The target is a CoA-binding domain-containing protein from Lentisphaera.

Target sequence: MKTTLIIGATPRPSSYANKAMLELEEHGHKTLLYNPLGRAIDDRKIHTEIAQISEPVDTITLYVRPARLQPIVEELIALKPKRIIFNPGTEDADIMQSFKDSEIEALEACTLVMLRTGQY

Starting nanobody binder, numbered sequentially along the chain: EVQLVESGGGLVQPGGSLRLSCAASDYTLSDGINGWYRQAPGKGREFVAAIIPEGFTMYADSVKGRFTISRDNSKNTVYLQMNSLRAEDTAVYYCAAFPMDRRGLSYWGQGTQVTVSS

Backbone model:
């Protein structure tokens, strides 16, 4: 079980973020959901600020573009996750290096593929 | 019924190349994740490569730089180009499809043998 923080959680069923949330739960992982817009996803808790997260985080999975990620990078590093997954379209070399410099494994991967192929 | 049919396997010398094909019927490959797996005798099934509908690819570390997964939507076919083949690549190769809209569902081919031997 790997507690997973989803950056860019959304109620839209067609989004990769929503699909990954559901599949993480089906694989027995606890999900923590972050989106500054705070749109409801059924009865799930949505954090609108990183500071609201008080639980240990094993993995962060990213579904926001680098411009939206940049302001929260230091807060994410402070959570001390073991790894962070840059899903397609979220990659930024300087941001990824910041995580690597803090001894956090930074992966360019698709979380949904990792789950379906047994690589998560 | 959904069918995935692999072809292109065979006997090849070390350093050689093969291209595997997987043609799908009654299922559109671009509607989900497509993958290649392999299984050597007496071993478990091993992930090789995957491609998503948008074209992003992932590879096992053991094949990265040597193998390339691709898809031709007009032929409803996924390919595995295997270069710089080694004896340890010897296995039955399986094509897999994971529909995006059906969690937990997978389709598998019957496999094609690849043998790398001097």
């Amino acid at each position: 079980m790997k507690t997973t923080l989803i950056i860019g959680a959304t109620p839209r069923p067609s989004s990769y973020a929503n699909k990954a949330m559901l599949e993480l739960e089906e694989h027995g992982h606890k999900t923590l959901l972050y989106n500054p817009l705070g749109r409801a996803i059924d009865d799930r808790k949505i954090h609108t600020e990183i500071a609201q997260i008080s639980e240990p985080v094993d993995t962060i999975t990213l579904y926001v573009r680098p411009a939206r990620l940049q302001p929260i990078v230091e807060e994410l590093i402070a959570l001390k996750p073991k790894r962070i997954i840059f899903n397609p379209g979220t990659e930024d070399a300087d941001i990824m290096q910041s995580f690597k410099d803090s001894e956090i494994e930074a992966l360019e991967a698709c979380t949904l593929v990792m789950l379906r192929t047994g690589q998560y | 019924e959904v069918q995935l049919v692999e072809s292109g396997g065979g006997l090849v010398q070390p350093g050689g190349s093969l291209r595997l094909s997987c043609a799908a019927s009654d299922y559109t490959l671009s509607d989900g994740i497509n993958g290649w797996y392999r299984q050597a005798p007496g071993k478990g099934r091993e992930f090789v490569a995957a491609i998503i509908p948008e074209g992003f690819t992932m590879y096992a570390d053991s094949v990265k730089g040597r193998f390339t997964i691709s898809r031709d939507n007009s032929k409803n076919t996924v390919y595995l180009q295997m270069n710089s083949l080694r004896a340890e690549d010897t296995a039955v190769y399986y094509c897999a499809a994971f529909p995006m809209d059906r969690r937990g569902l997978s389709y598998w081919g019957q496999g094609t043998q690849v043998t790398v031997s001097s």

Nothing here comes from an assay: all structures and effects on binding are a model's predictions.

## Trial 1: I52M

Q: The binder's I52, in CDR2, only grazes the target's Y16, P88, C110 and V113. Put plainly, is I52M predicted to help or harm binding?

A: It harms it, and the starting design stays. Methionine rests against Y16, P88 and C110, but the binder's I33 and M100 lose their contacts with the target's R116. The longer side chain may gain its local fit at the expense of its neighbors.

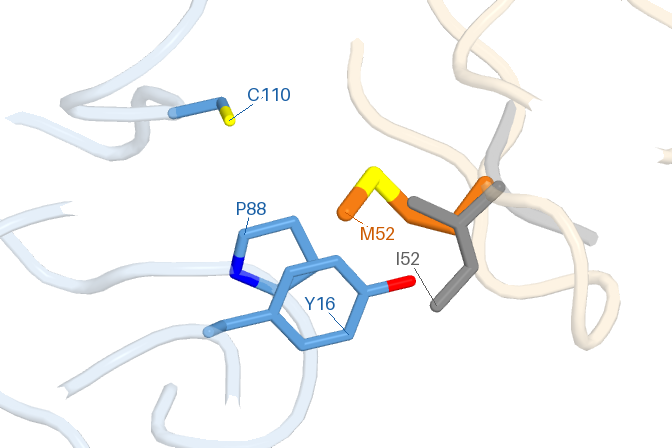
I52M beside the target's Y16, P88 and C110, with the old binder overlaid on the new pose, the old side chain gray, the new one orange and target residues blue. Dashes in these pictures mark polar contacts in a single prediction; the text follows the consensus of the predictions, so the two can differ.

## Trial 2: P99A

Q: In CDR3, the binder's P99 makes a backbone hydrogen bond to the target's R116. Does P99A compromise predicted binding relative to the best design so far?

A: Yes, severely. Alanine keeps that bond, but the binder's F98 loses its own backbone bond to R116. Proline's ring probably holds this stretch in a shape that suits the arginine.

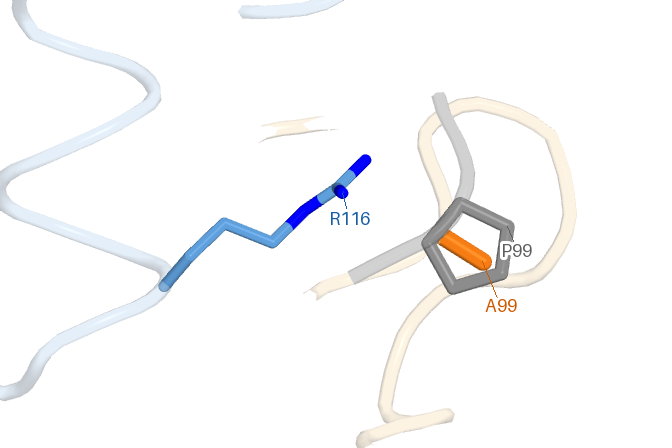
P99A with the target's R116.

## Trial 3: A50F

Q: The binder's A50, in CDR2, makes only faint contact with the target's V113. Would A50F be expected to help or hurt the interaction?

A: Help, and A50F is carried forward. The ring lies against the target's P88, A109 and C110, and the pose shifts. The binder's I52, F56 and M58 gain contacts with the target's P88, G89 and N87 respectively, while the binder's I33 leaves L112 and R116 and its F47 leaves T117. Phenylalanine likely covers a nonpolar patch that alanine cannot reach.

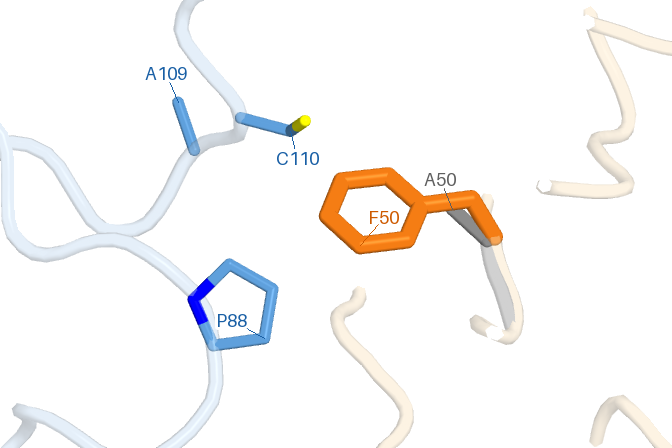
A50F beside the target's P88, A109 and C110, with the old binder overlaid on the new pose.

## Trial 4: P99W

Q: The binder's P99 still bonds through its backbone to the target's R116. Does the model say P99W helps or harms binding?

A: It harms it greatly, leaving no reliable pose. Tryptophan removes proline's backbone constraint and adds considerable bulk, either of which could upset CDR3.

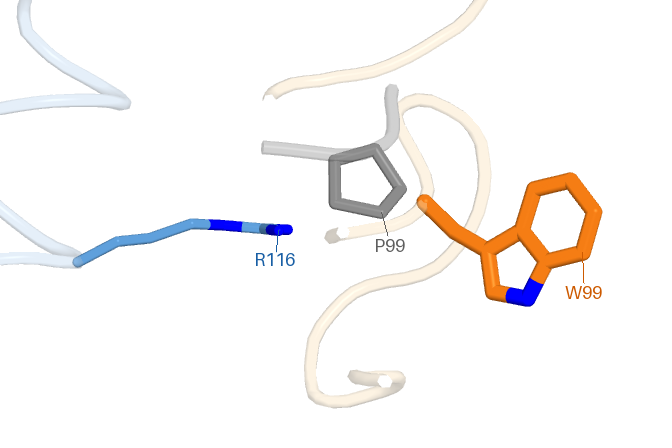
P99W with the target's R116.

## Trial 5: G104E

Q: The binder's G104, in CDR3, brushes the target's E23 and R116. Is G104E predicted to compromise binding?

A: No, it roughly matches the best design so far, and is not kept. Glutamate touches the target's E23 and H27 and hydrogen-bonds to H27, but sits near the negative charges of E23 and E26. Repulsion may cancel the benefit.

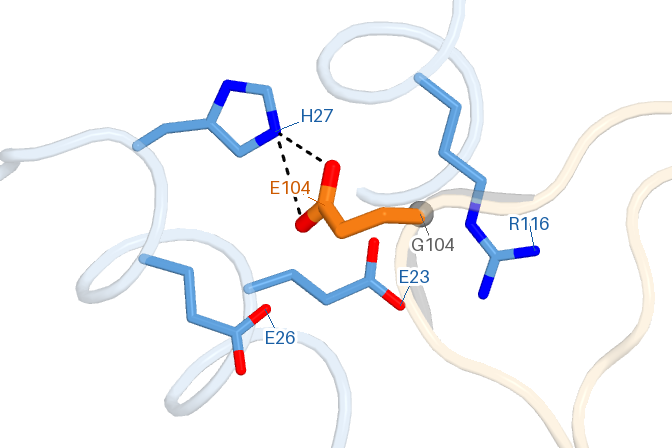
G104E with the target's E23, E26, H27 and R116.

## Trial 6: I52S

Q: The binder's I52 now rests against the target's Y16 and P88. Would I52S help or hurt the modelled interaction?

A: Hurt. Serine keeps no consistent contact with the target. It is probably too short and polar to stand in for isoleucine against these rings.

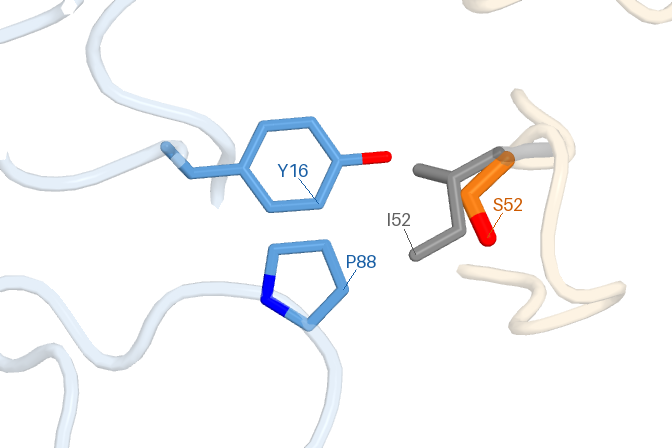
I52S with the target's Y16 and P88.

## Trial 7: I52L

Q: I52L swaps the binder's isoleucine, which touches the target's Y16 and P88, for an isomer. Is this replacement predicted to help or harm binding?

A: It harms it. Leucine touches the same residues, while the binder's D61 comes close to the like-charged E108 of the target. Since methionine and serine also fall short, isoleucine's particular branched shape may matter.

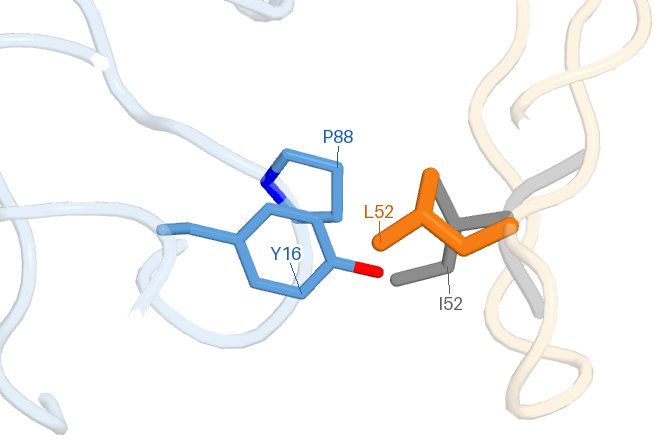
I52L with the target's Y16 and P88.

## Trial 8: F98P

Q: The binder's F98, in CDR3, lies against V113, R116 and T117 on a target helix. Does F98P compromise computed binding?

A: Yes, drastically, and the model cannot place the binder with confidence. Proline takes away a broad aromatic surface and restricts the backbone, and both changes may contribute.

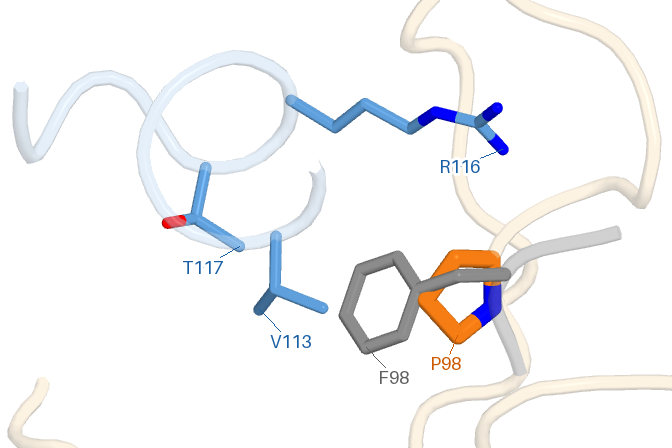
F98P with the target's V113, R116 and T117, the variant overlaid on the earlier pose.

## Trial 9: M58D

Q: In CDR2, the binder's M58 contacts the target's N87, P88, E91, E108 and A109. Would M58D be expected to help or hurt?

A: Hurt badly, with no dependable pose emerging. Aspartate would put a short, negative side chain near the target's glutamates, so repulsion and lost packing are plausible causes.

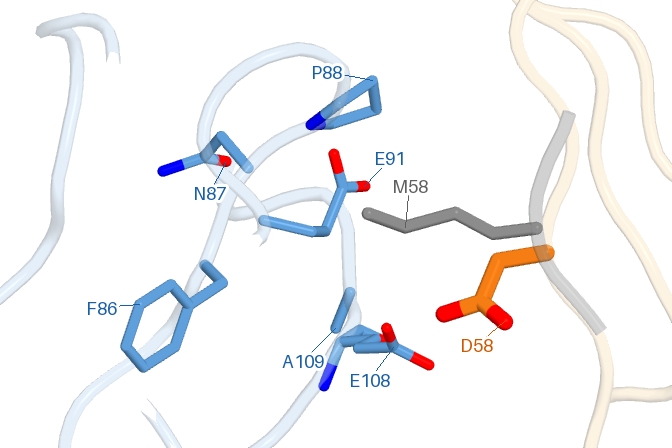
M58D with the target's F86, N87, P88, E91, E108 and A109.

## Trial 10: F50W

Q: The binder's F50 covers the target's P88, A109 and C110. In the prediction, does F50W help or harm binding?

A: It harms it, so F50 stays. Tryptophan keeps A109 and C110 but trades P88 for V113. The patch seems to suit phenylalanine's size better than that of either alanine or tryptophan.

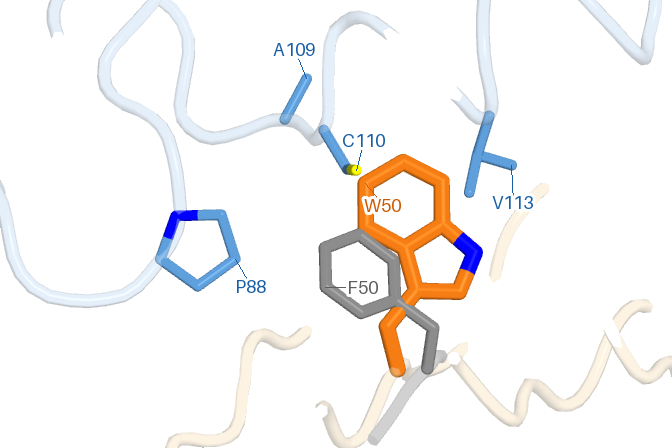
F50W with the target's P88, A109, C110 and V113.

## Trial 11: E54T

Q: The binder's E54, in CDR2, leans on the target's Y16 and hydrogen-bonds to it. Does E54T compromise predicted binding?

A: Yes, it does. Threonine only skims Y16, and the hydrogen bond is gone. It can form such bonds, but probably lacks the reach here.

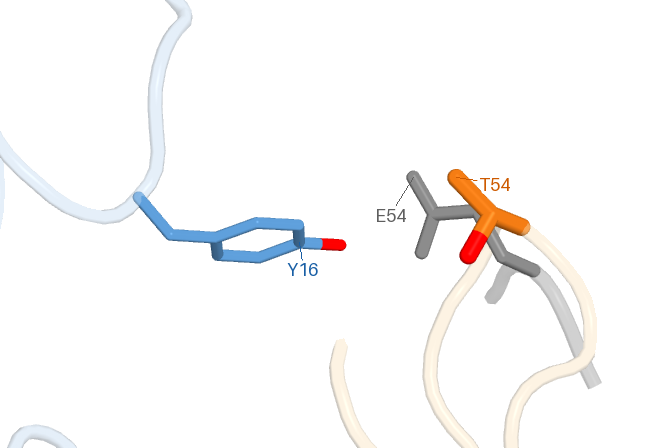
E54T with the target's Y16.

## Trial 12: P53N

Q: The binder's P53, also in CDR2, has only slight contact with the target's Y16. Would P53N help or hurt the computed interaction?

A: Hurt. Asparagine's contact is just as slight, but the binder's E54 loses both its bond and its packing with Y16, and the binder's M58 leaves the target's N87. Proline likely shapes the loop so that its neighbors meet the target.

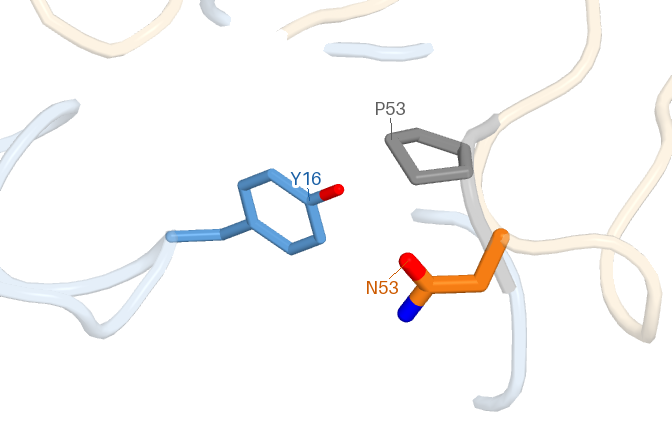
P53N with the target's Y16.

## Trial 13: E54W

Q: E54W puts an aromatic ring where the binder's glutamate touches and hydrogen-bonds to the target's Y16. Is it predicted to help or harm?

A: It harms binding greatly, and no trustworthy pose results. Together with E54T, this suggests the position needs a slender side chain long enough to bond to the tyrosine.

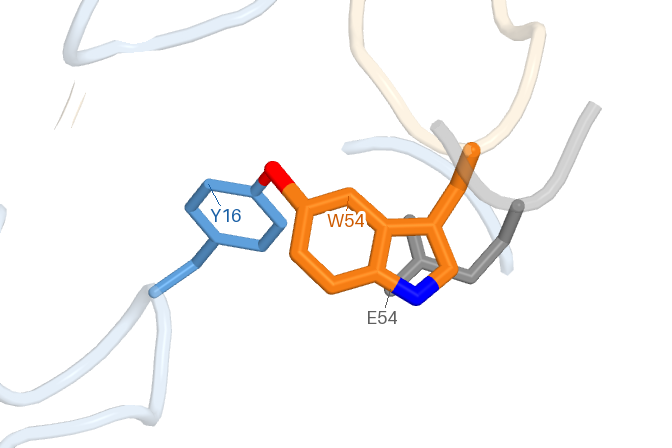
E54W with the target's Y16.

## Trial 14: I33T

Q: The binder's I33, in CDR1, sits against the target's V113. Is I33T expected to compromise binding relative to the best design so far?

A: Yes. Threonine still touches V113, so the contacts do not explain the drop. A smaller, more polar side chain may simply be a poorer partner for valine.

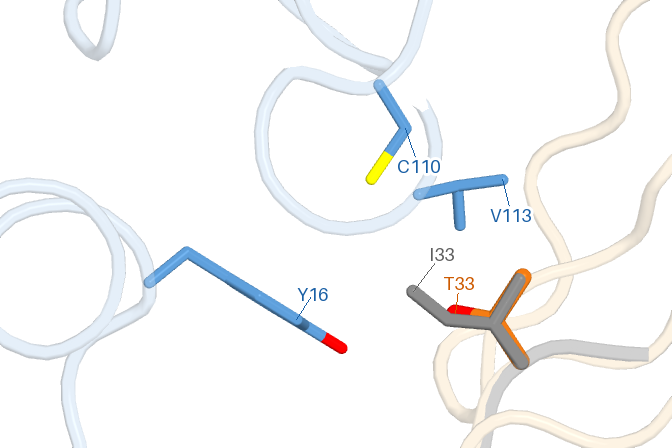
I33T with the target's Y16, C110 and V113.

## Trial 15: F56Y

Q: The binder's F56, in CDR2, lies over P88 and G89 in a target loop. Would F56Y help or hurt the predicted interaction?

A: Help, and F56Y joins A50F in the best design so far. Tyrosine keeps those contacts and also touches and hydrogen-bonds to the target's E91. The added hydroxyl likely supplies a polar partner without disturbing the ring's fit.

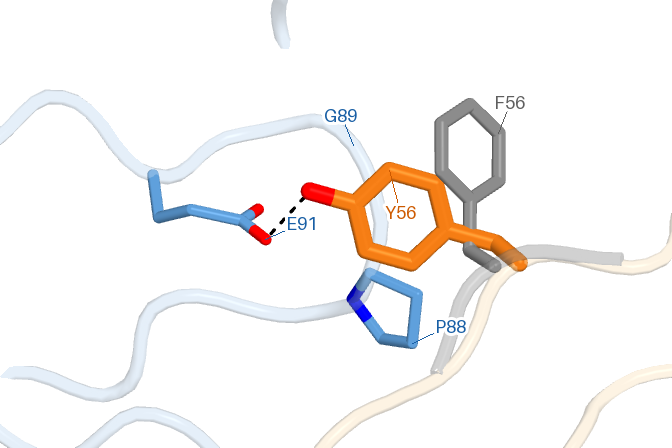
F56Y with the target's P88, G89 and E91.

## Trial 16: P99H

Q: The binder's P99 meets the target's R116 through a backbone hydrogen bond. Does P99H help or harm modelled binding?

A: It harms it. Histidine keeps the bond, and the binder's D101 gains a salt bridge to the target's K19. However, the binder's R102 and G104 lose backbone bonds to the target's R116 and E23 respectively. As with alanine and tryptophan, the loop probably misses proline's rigidity.

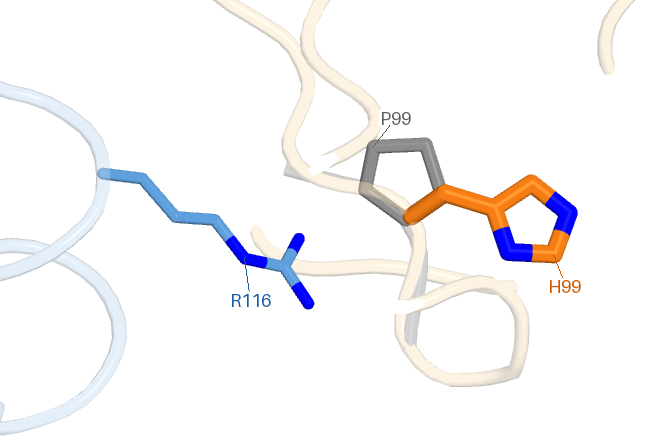
P99H with the target's R116.

## Trial 17: L105F

Q: The binder's L105, in CDR3, also bonds through its backbone to the target's R116. Does L105F compromise predicted binding?

A: No, it comes out about even, and leucine is retained. The bond to R116 survives, although the binder's G104 loses its backbone bond to the target's E23. The side chain may matter little because this position binds through its backbone.

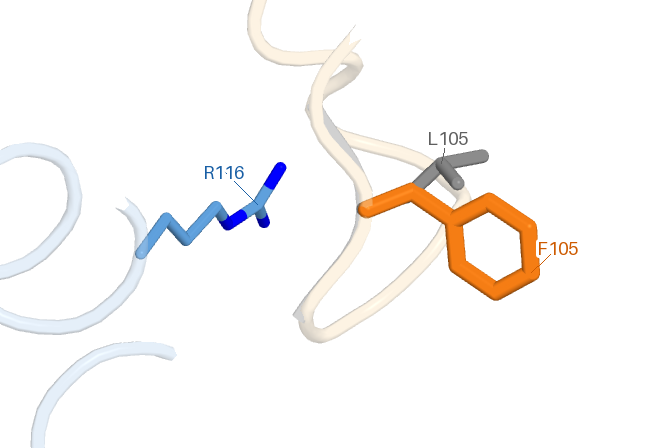
L105F with the target's R116.

## Trial 18: F98Y

Q: The binder's F98 rests on the target's V113, R116 and T117. Would F98Y be expected to help or hurt the interaction?

A: Hurt severely, so F98 stays. Tyrosine keeps R116 and T117 but loses V113. The binder's G104 also loses its backbone bond to the target's E23, and the binder's framework W108 leaves T117. The hydroxyl may find neither room nor a partner, displacing the ring. With proline also faring badly, the site appears to favor a plain phenyl ring.

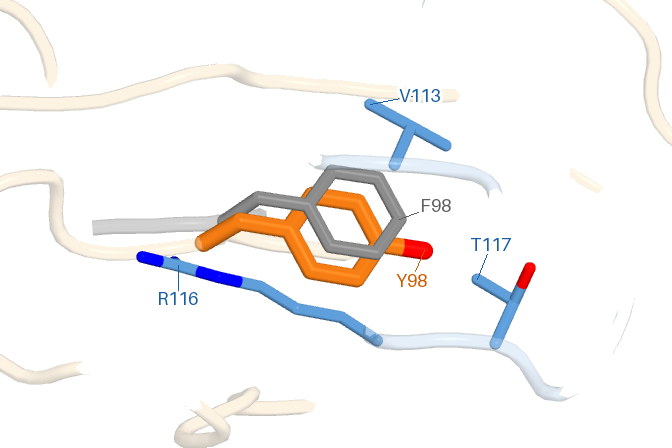
F98Y with the target's V113, R116 and T117.

## The final design

The best design overall is A50F+F56Y. It is predicted to bind better than the starting design, with a confidently modelled interface.

Final sequence: EVQLVESGGGLVQPGGSLRLSCAASDYTLSDGINGWYRQAPGKGREFVAFIIPEGYTMYADSVKGRFTISRDNSKNTVYLQMNSLRAEDTAVYYCAAFPMDRRGLSYWGQGTQVTVSS

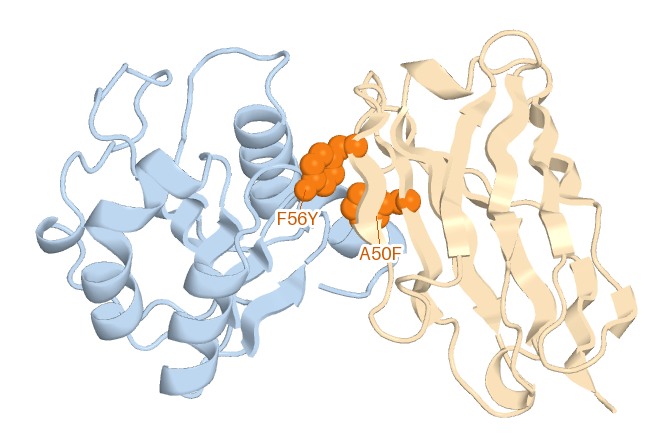
The whole final complex, with the target pale blue, the binder pale orange and the side chains that differ from the start as orange spheres.

## What this target wants from a binder

Around the target's P88, A109 and C110, the predictions favor closely fitted nonpolar side chains in CDR2: phenylalanine at binder position 50, isoleucine at 52 and methionine at 58. Beside these, they favor hydrogen bonds from the binder's Y56 to the target's E91 and from the binder's E54 to the target's Y16, with the binder's P53 apparently setting the loop's shape.

Along the target helix bearing V113, R116 and T117, they favor the binder's I33 and F98, with P99 probably arranging the CDR3 backbone to bond with the target's R116. The binder's M100 against the target's Y16, K19 and L112, and the salt bridges from binder R103 to target E26 and binder K64 to target E108, also contribute contacts, though no trial tests them.

The predictions argue against replacing the proline at binder position 53 or 99, using tryptophan at 50 or 54, shortening 33, 52 or 54, and placing a negative charge at 58. Even modest replacements such as I52L and F98Y are disfavored. A hydroxyl added to phenylalanine improves predicted binding at 56, where a target glutamate can accept its bond, and sharply reduces it at 98.